Mutating a minibinder against a bacterial lyase family enzyme

The target is a bacterial enzyme of the catechol 2,3-dioxygenase-like lactoylglutathione lyase family.

Target sequence: MKIEAVAVPVSDVDRSKVFYTDLGWRLDADFAFDNGFRIVQFTPPGSPCSVQFGMNVTVAPPGSARGLYLVVSDIVAARDELAARGVKVSDVFHIEAPGAQFQPEGSPSRGAGPEPERGSYGSFATFADPDGNVWLLQEVTTRLPGRVDDAPTSYASVDELRQALERAAAAHGEHEKSLGRRDDDWPEWYAAYMVAERSD

Starting binder sequence: SDERKMAELLQQTIFGLRDVPDEDRERFQREGQKIFKRYERAIRKLERAAERRGLSMSSPESRRVIRRISRKYQRKARKLLRKMERAR

All structures and outcomes described here are predictions from a model, and none has been checked by experiment.

1. R25M, in the binder's second helix, scores about level with the starting design, which remains the baseline (the best design so far). The arginine lies against target R26 and D28, placing its positive charge near that of R26. Methionine removes this pairing of like charges and rests on target R26 and L27. Nearby, binder L17 and V20 gain backbone hydrogen bonds to target R26, while L17 loses contact with target A29. The gains and losses appear to cancel.

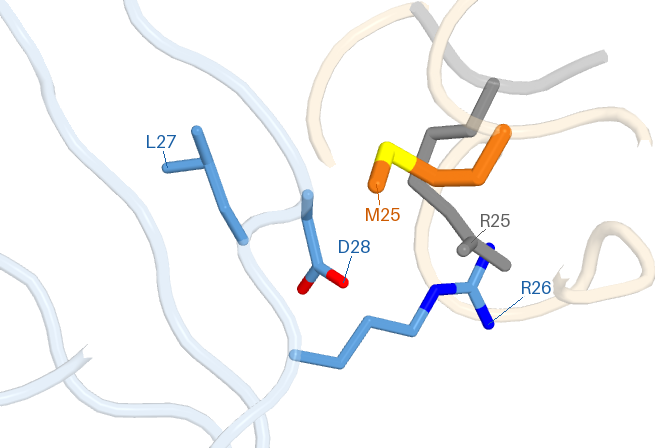
R25M beside target R26, L27 and D28, with the old side chain in gray, the new one in orange and target residues in blue. Only one of the repeated predictions is pictured each time, with dashes for its possible hydrogen bonds; only those that persist from model to model count as bonds in the text.

2. F15S, in the first helix, is predicted to bind worse than the baseline. The phenylalanine ring covers target E4, A5 and Q41, whereas the serine variant cannot be placed reliably on the target. A small polar side chain probably buries too little of this surface to replace the ring.

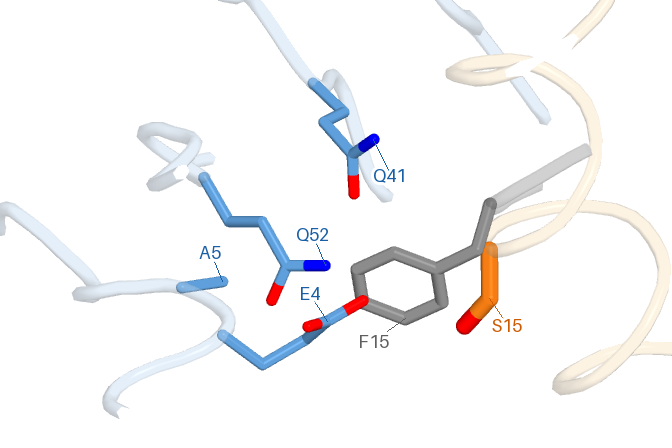
F15S with target E4, A5, Q41 and Q52.

3. R18N, also in the first helix, gives a poorer predicted binder. Arginine forms a salt bridge with target E4 and hydrogen bonds with target S50 and the backbone of target P48, while its own backbone bonds to target R26. The model finds no dependable arrangement for the variant. Asparagine is short and neutral, so it presumably lacks both the reach and the charge to sustain this network.

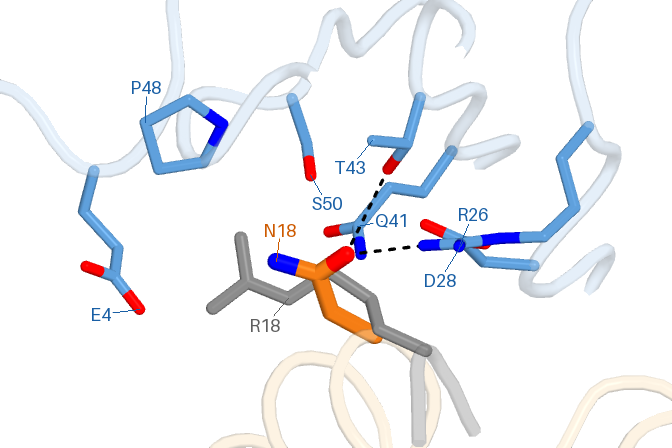
R18N among target residues including E4, R26, P48 and S50.

4. F15L + E40D scores below the baseline. Leucine at binder position 15 keeps the contact with target E4 but gives up A5 and Q41. In the second helix, aspartate 40 still touches target F33 and remains near the like charge of target D34, but loses the hydrogen bond to the backbone of target N35. Both side chains become shorter, and either could be responsible, although trial 2 also points to a need for the ring at position 15.

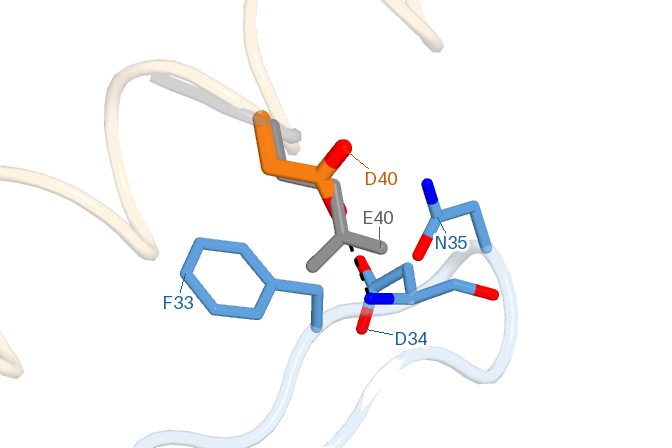
E40D near target F33, D34 and N35, with the old binder superimposed on the new pose.

5. With R44M, in the second helix, the design is predicted to bind about as well as before, and the baseline stands. A salt bridge to target D34 gives way to simple packing against the same residue. The bridge may be dispensable because binder K37 and R41 also pair with that aspartate in the baseline.

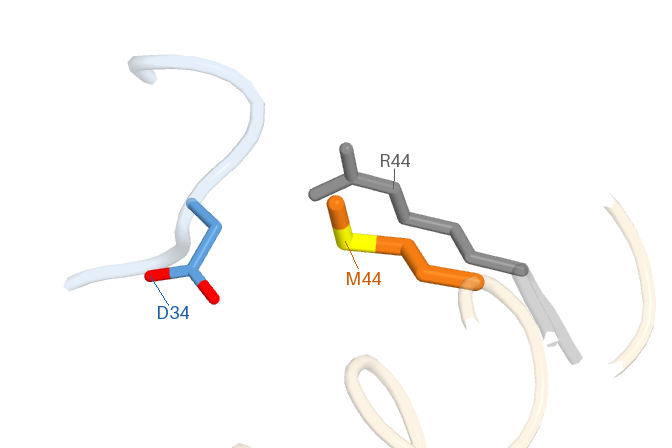
R44M next to target D34.

6. L17Y, in the first helix, makes the design far less likely to bind, by the model. Leucine sits against D28 and A29 on a target strand, and with tyrosine the binder's position becomes uncertain. A plausible reading is that the longer, rigid ring and its hydroxyl do not fit where the helix meets the strand.

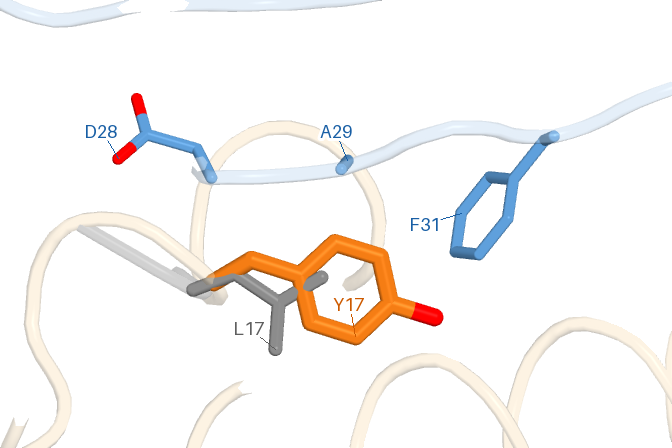
L17Y near target D28, A29 and F31, with the variant superimposed on the earlier design's pose.

7. L10F, in the first helix, is predicted to bind far better. Leucine touches target F31 and F33; phenylalanine keeps these partners and extends to target F37 and I39. Its neighbours adjust, with binder L17 moving from target D28 and A29 to F31, and binder T13 drawing away from that ring. The larger aromatic side chain probably fills this hydrophobic, phenylalanine-rich patch more completely, shielding more of it from water. The L10F design becomes the baseline.

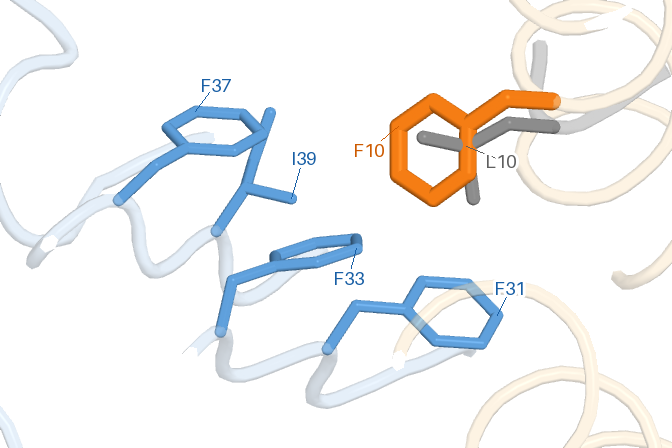
L10F with target F31, F33, F37 and I39.

8. F10L + F36L + K37G + K83R is far inferior by the score. Back at position 10, leucine holds no lasting contact with the target in this variant. Binder L36 still meets target F33, glycine 37 gives up the salt bridge to target D34, and position 83 in the third helix stays clear of the interface. Binder I14 also loses its hold on target Q41. Given trial 7, the reversal at position 10 is the likeliest cause, though the other mutations may contribute.

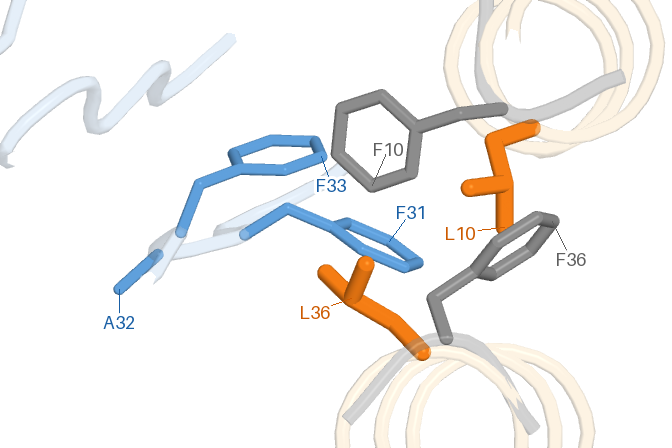
F10L and F36L near target F31, A32 and F33, with the old binder superimposed on the new pose.

9. F15Y + Q29Y + F36N + R41Q yields a much poorer predicted binder. In the baseline, binder F15 covers target E4, A5 and Q41, binder Q29 bonds to the backbone of target D30, binder F36 leans on target F33, and binder R41 pairs with target D34. The variant has no trustworthy pose from which to read new contacts. Added bulk, lost hydrophobic surface and lost charge are all possible causes, and this trial cannot separate them.

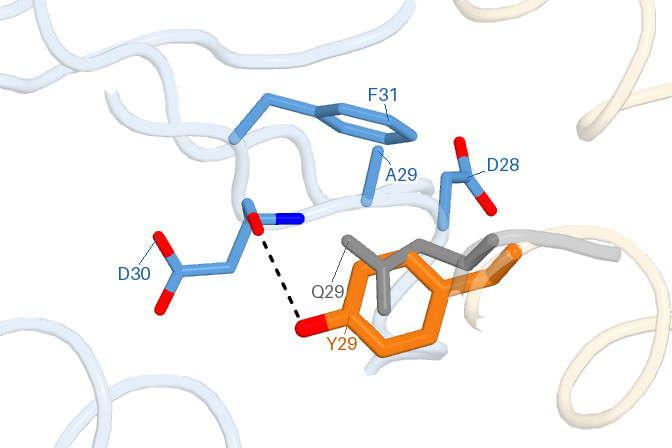
Q29Y beside target D28, A29, D30 and F31.

10. T13W + I14L + F15N + E40S scores far below the baseline. Before mutation, binder T13 only grazes target F31, but binder I14 nestles among target A29, F31, I39 and Q41, and binder E40 lies on target F33 and N35. The model cannot settle on a placement for the variant. Losing the ring of binder F15 fits the outcomes of trials 2 and 4, but a bulky tryptophan or either remaining mutation could also do harm.

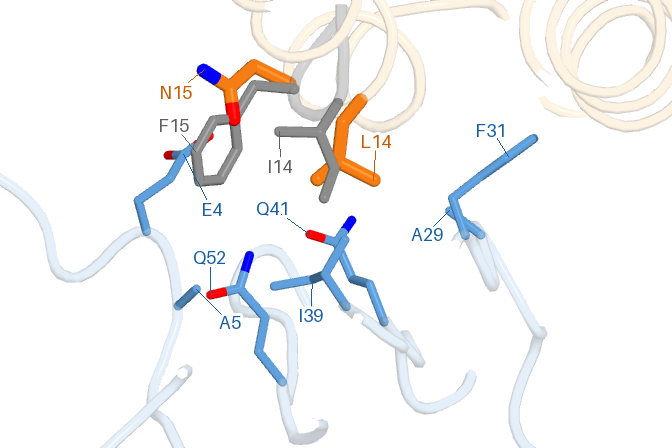
I14L and F15N with target residues including E4, A5, F31, I39 and Q41.

11. I14L + F15N + R25Y + K37M is predicted to bind much worse. Leucine 14 keeps most of the isoleucine's contacts but misses target A29. Asparagine 15 merely brushes target E4 and leaves A5 and Q41. Tyrosine 25 settles on target R26 and L27, methionine 37 drops the salt bridge to target D34, and binder F10 slips off target I39. Thinner packing along the first helix is a reasonable explanation, although no single mutation is isolated.

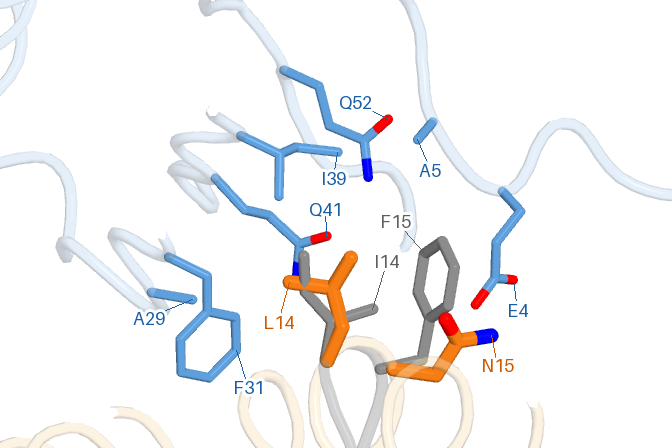
I14L and F15N shown against target E4, A5, A29, F31, I39 and Q41.

12. Q29N + K37G, both in the second helix, is superior to the baseline by the score. The shorter asparagine preserves the packing on target A29 and the hydrogen bond to the backbone of target D30, and adds contact with target F31. Glycine forfeits the salt bridge to target D34 and only skims F33, while binder L17 regains target A29. A closer fit along the strand may outweigh the lost charge pair, but neither mutation is tested alone. Both are carried forward with L10F as the new baseline.

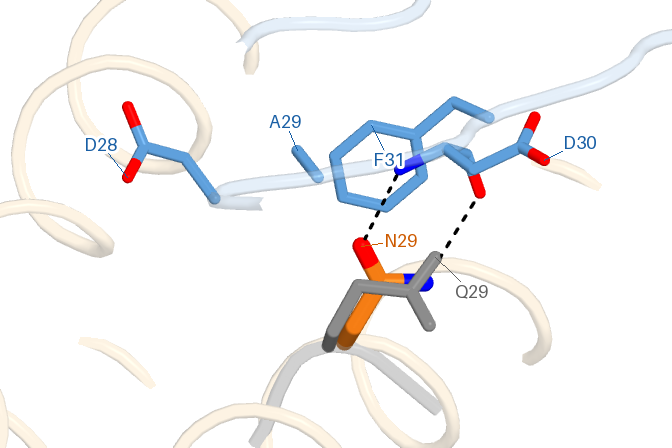
Q29N alongside target D28, A29, D30 and F31.

13. Q33V, in the second helix, leaves the design less likely to bind, by the model. Glutamine lies against target F31 and hydrogen bonds to the backbone of target A32. Valine retains the packing, but its side chain cannot form the bond. Binder I14 and N29 also lose contact with target F31, suggesting that the glutamine helps hold both helices in position on the strand.

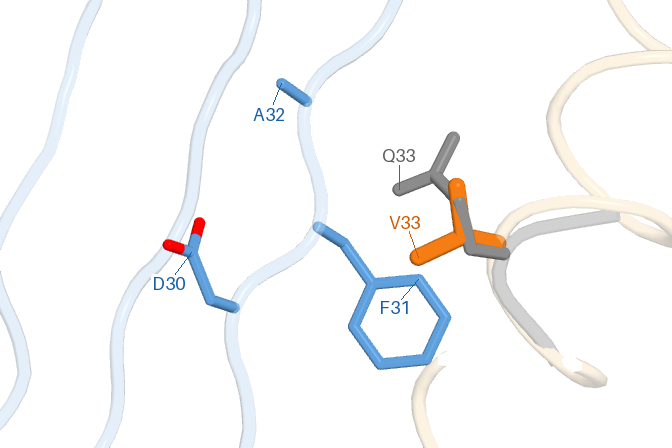
Q33V with target D30, F31 and A32.

14. F10L + G37K is a far poorer predicted binder than the baseline. Leucine reaches target F31 and F33 but no longer F37 and I39, and the restored lysine makes only glancing contact with target A32, F33 and D34. The backbone hydrogen bond from binder I14 to target Q41 disappears too. The result mirrors trial 7, so the missing ring probably explains much of it, although a cost from the lysine cannot be excluded.

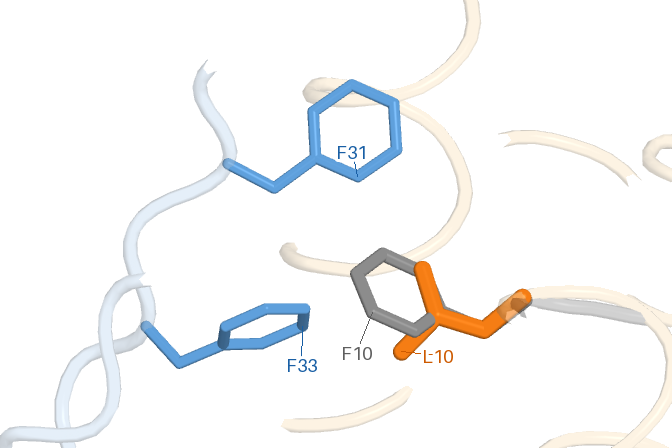
F10L near target F31 and F33, with the old binder superimposed on the new pose.

15. L55I, in a binder loop, scores about the same as the baseline and is not kept. Neither side chain makes persistent contact with the target. Little change is to be expected from exchanging similar hydrophobic residues outside the interface.

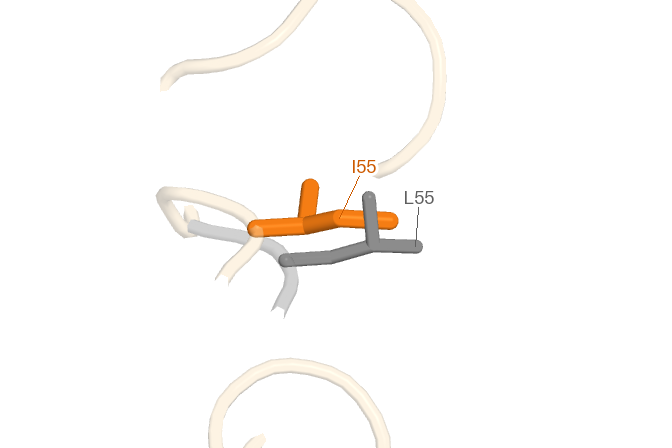
L55I, with no target residue near enough to be drawn.

16. E40T, in the second helix, is about as likely to bind as the baseline, by the model, and is not adopted. Threonine packs against target F33 and N35 as glutamate does, without putting a negative charge beside target D34. Binder R44, however, loses contact with target N35. Any relief of repulsion seems to be small or offset by that loss.

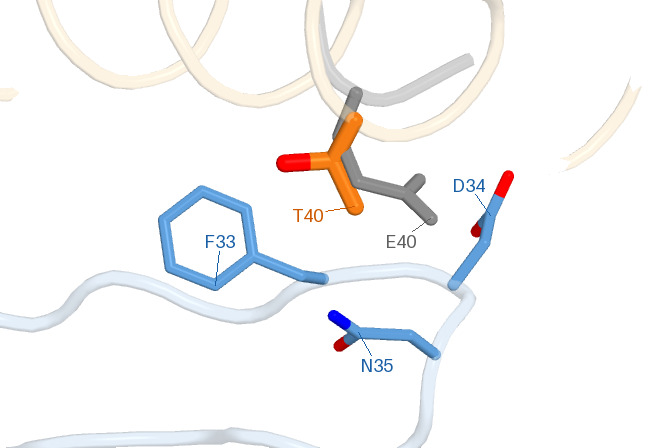
E40T beside target F33, D34 and N35.

17. M6I + E40T + R44M + E51A is predicted to bind better and becomes the baseline. Threonine 40 again keeps its packing without the like charge, and methionine 44 touches target D34 as well as N35, the arginine's partner. Binder L17 gains contact with target D28, while binder positions 6 and 51 have no stable contact before or after. E40T and R44M each change little alone, the latter on an earlier baseline. They may cooperate, or the other mutations may act through the binder's fold; the contacts do not settle the question.

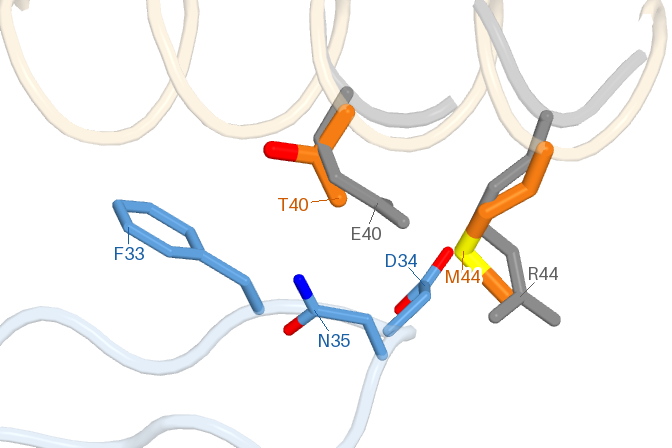
E40T and R44M with target F33, D34 and N35.

The best design overall is that of trial 17. It carries M6I + L10F + Q29N + K37G + E40T + R44M + E51A, has a confidently modelled interface, and is predicted to bind far better than the starting design.

Final binder sequence: SDERKIAELFQQTIFGLRDVPDEDRERFNREGQKIFGRYTRAIMKLERAAARRGLSMSSPESRRVIRRISRKYQRKARKLLRKMERAR

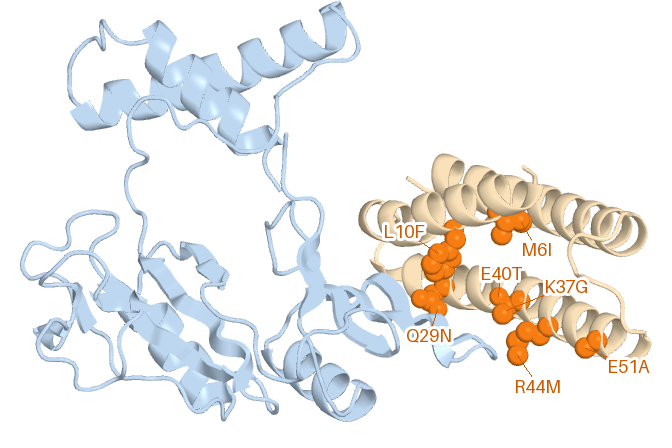
The whole final complex, with the target in pale blue, the binder in pale orange and the side chains that differ from the start as orange spheres.

Against this target, the predictions favor a first helix that packs closely on the strands. The clearest preference is for phenylalanine over leucine at binder position 10, where the ring spans target F31, F33, F37 and I39. Binder I14 continues this hydrophobic face, F15 lays a ring over target E4, A5 and Q41, and L17 supplies a medium-sized aliphatic side chain against target D28, A29 and F31. Binder R18 provides the length and positive charge to engage target E4, P48 and S50.

On the second helix, the predictions favor amide side chains that hydrogen bond to the target backbone: binder N29 to target D30, and binder Q33 to target A32. Binder F36, T40 and M44 cover the stretch from target F33 to N35, and binder R41 keeps a salt bridge to target D34. Further positive charges at binder positions 37 and 44 appear unnecessary. The changes to avoid, by the model, are shrinking the rings at binder positions 10 and 15, putting tyrosine at 17, replacing R18 with a short neutral residue, and trading the hydrogen bond of Q33 for packing alone.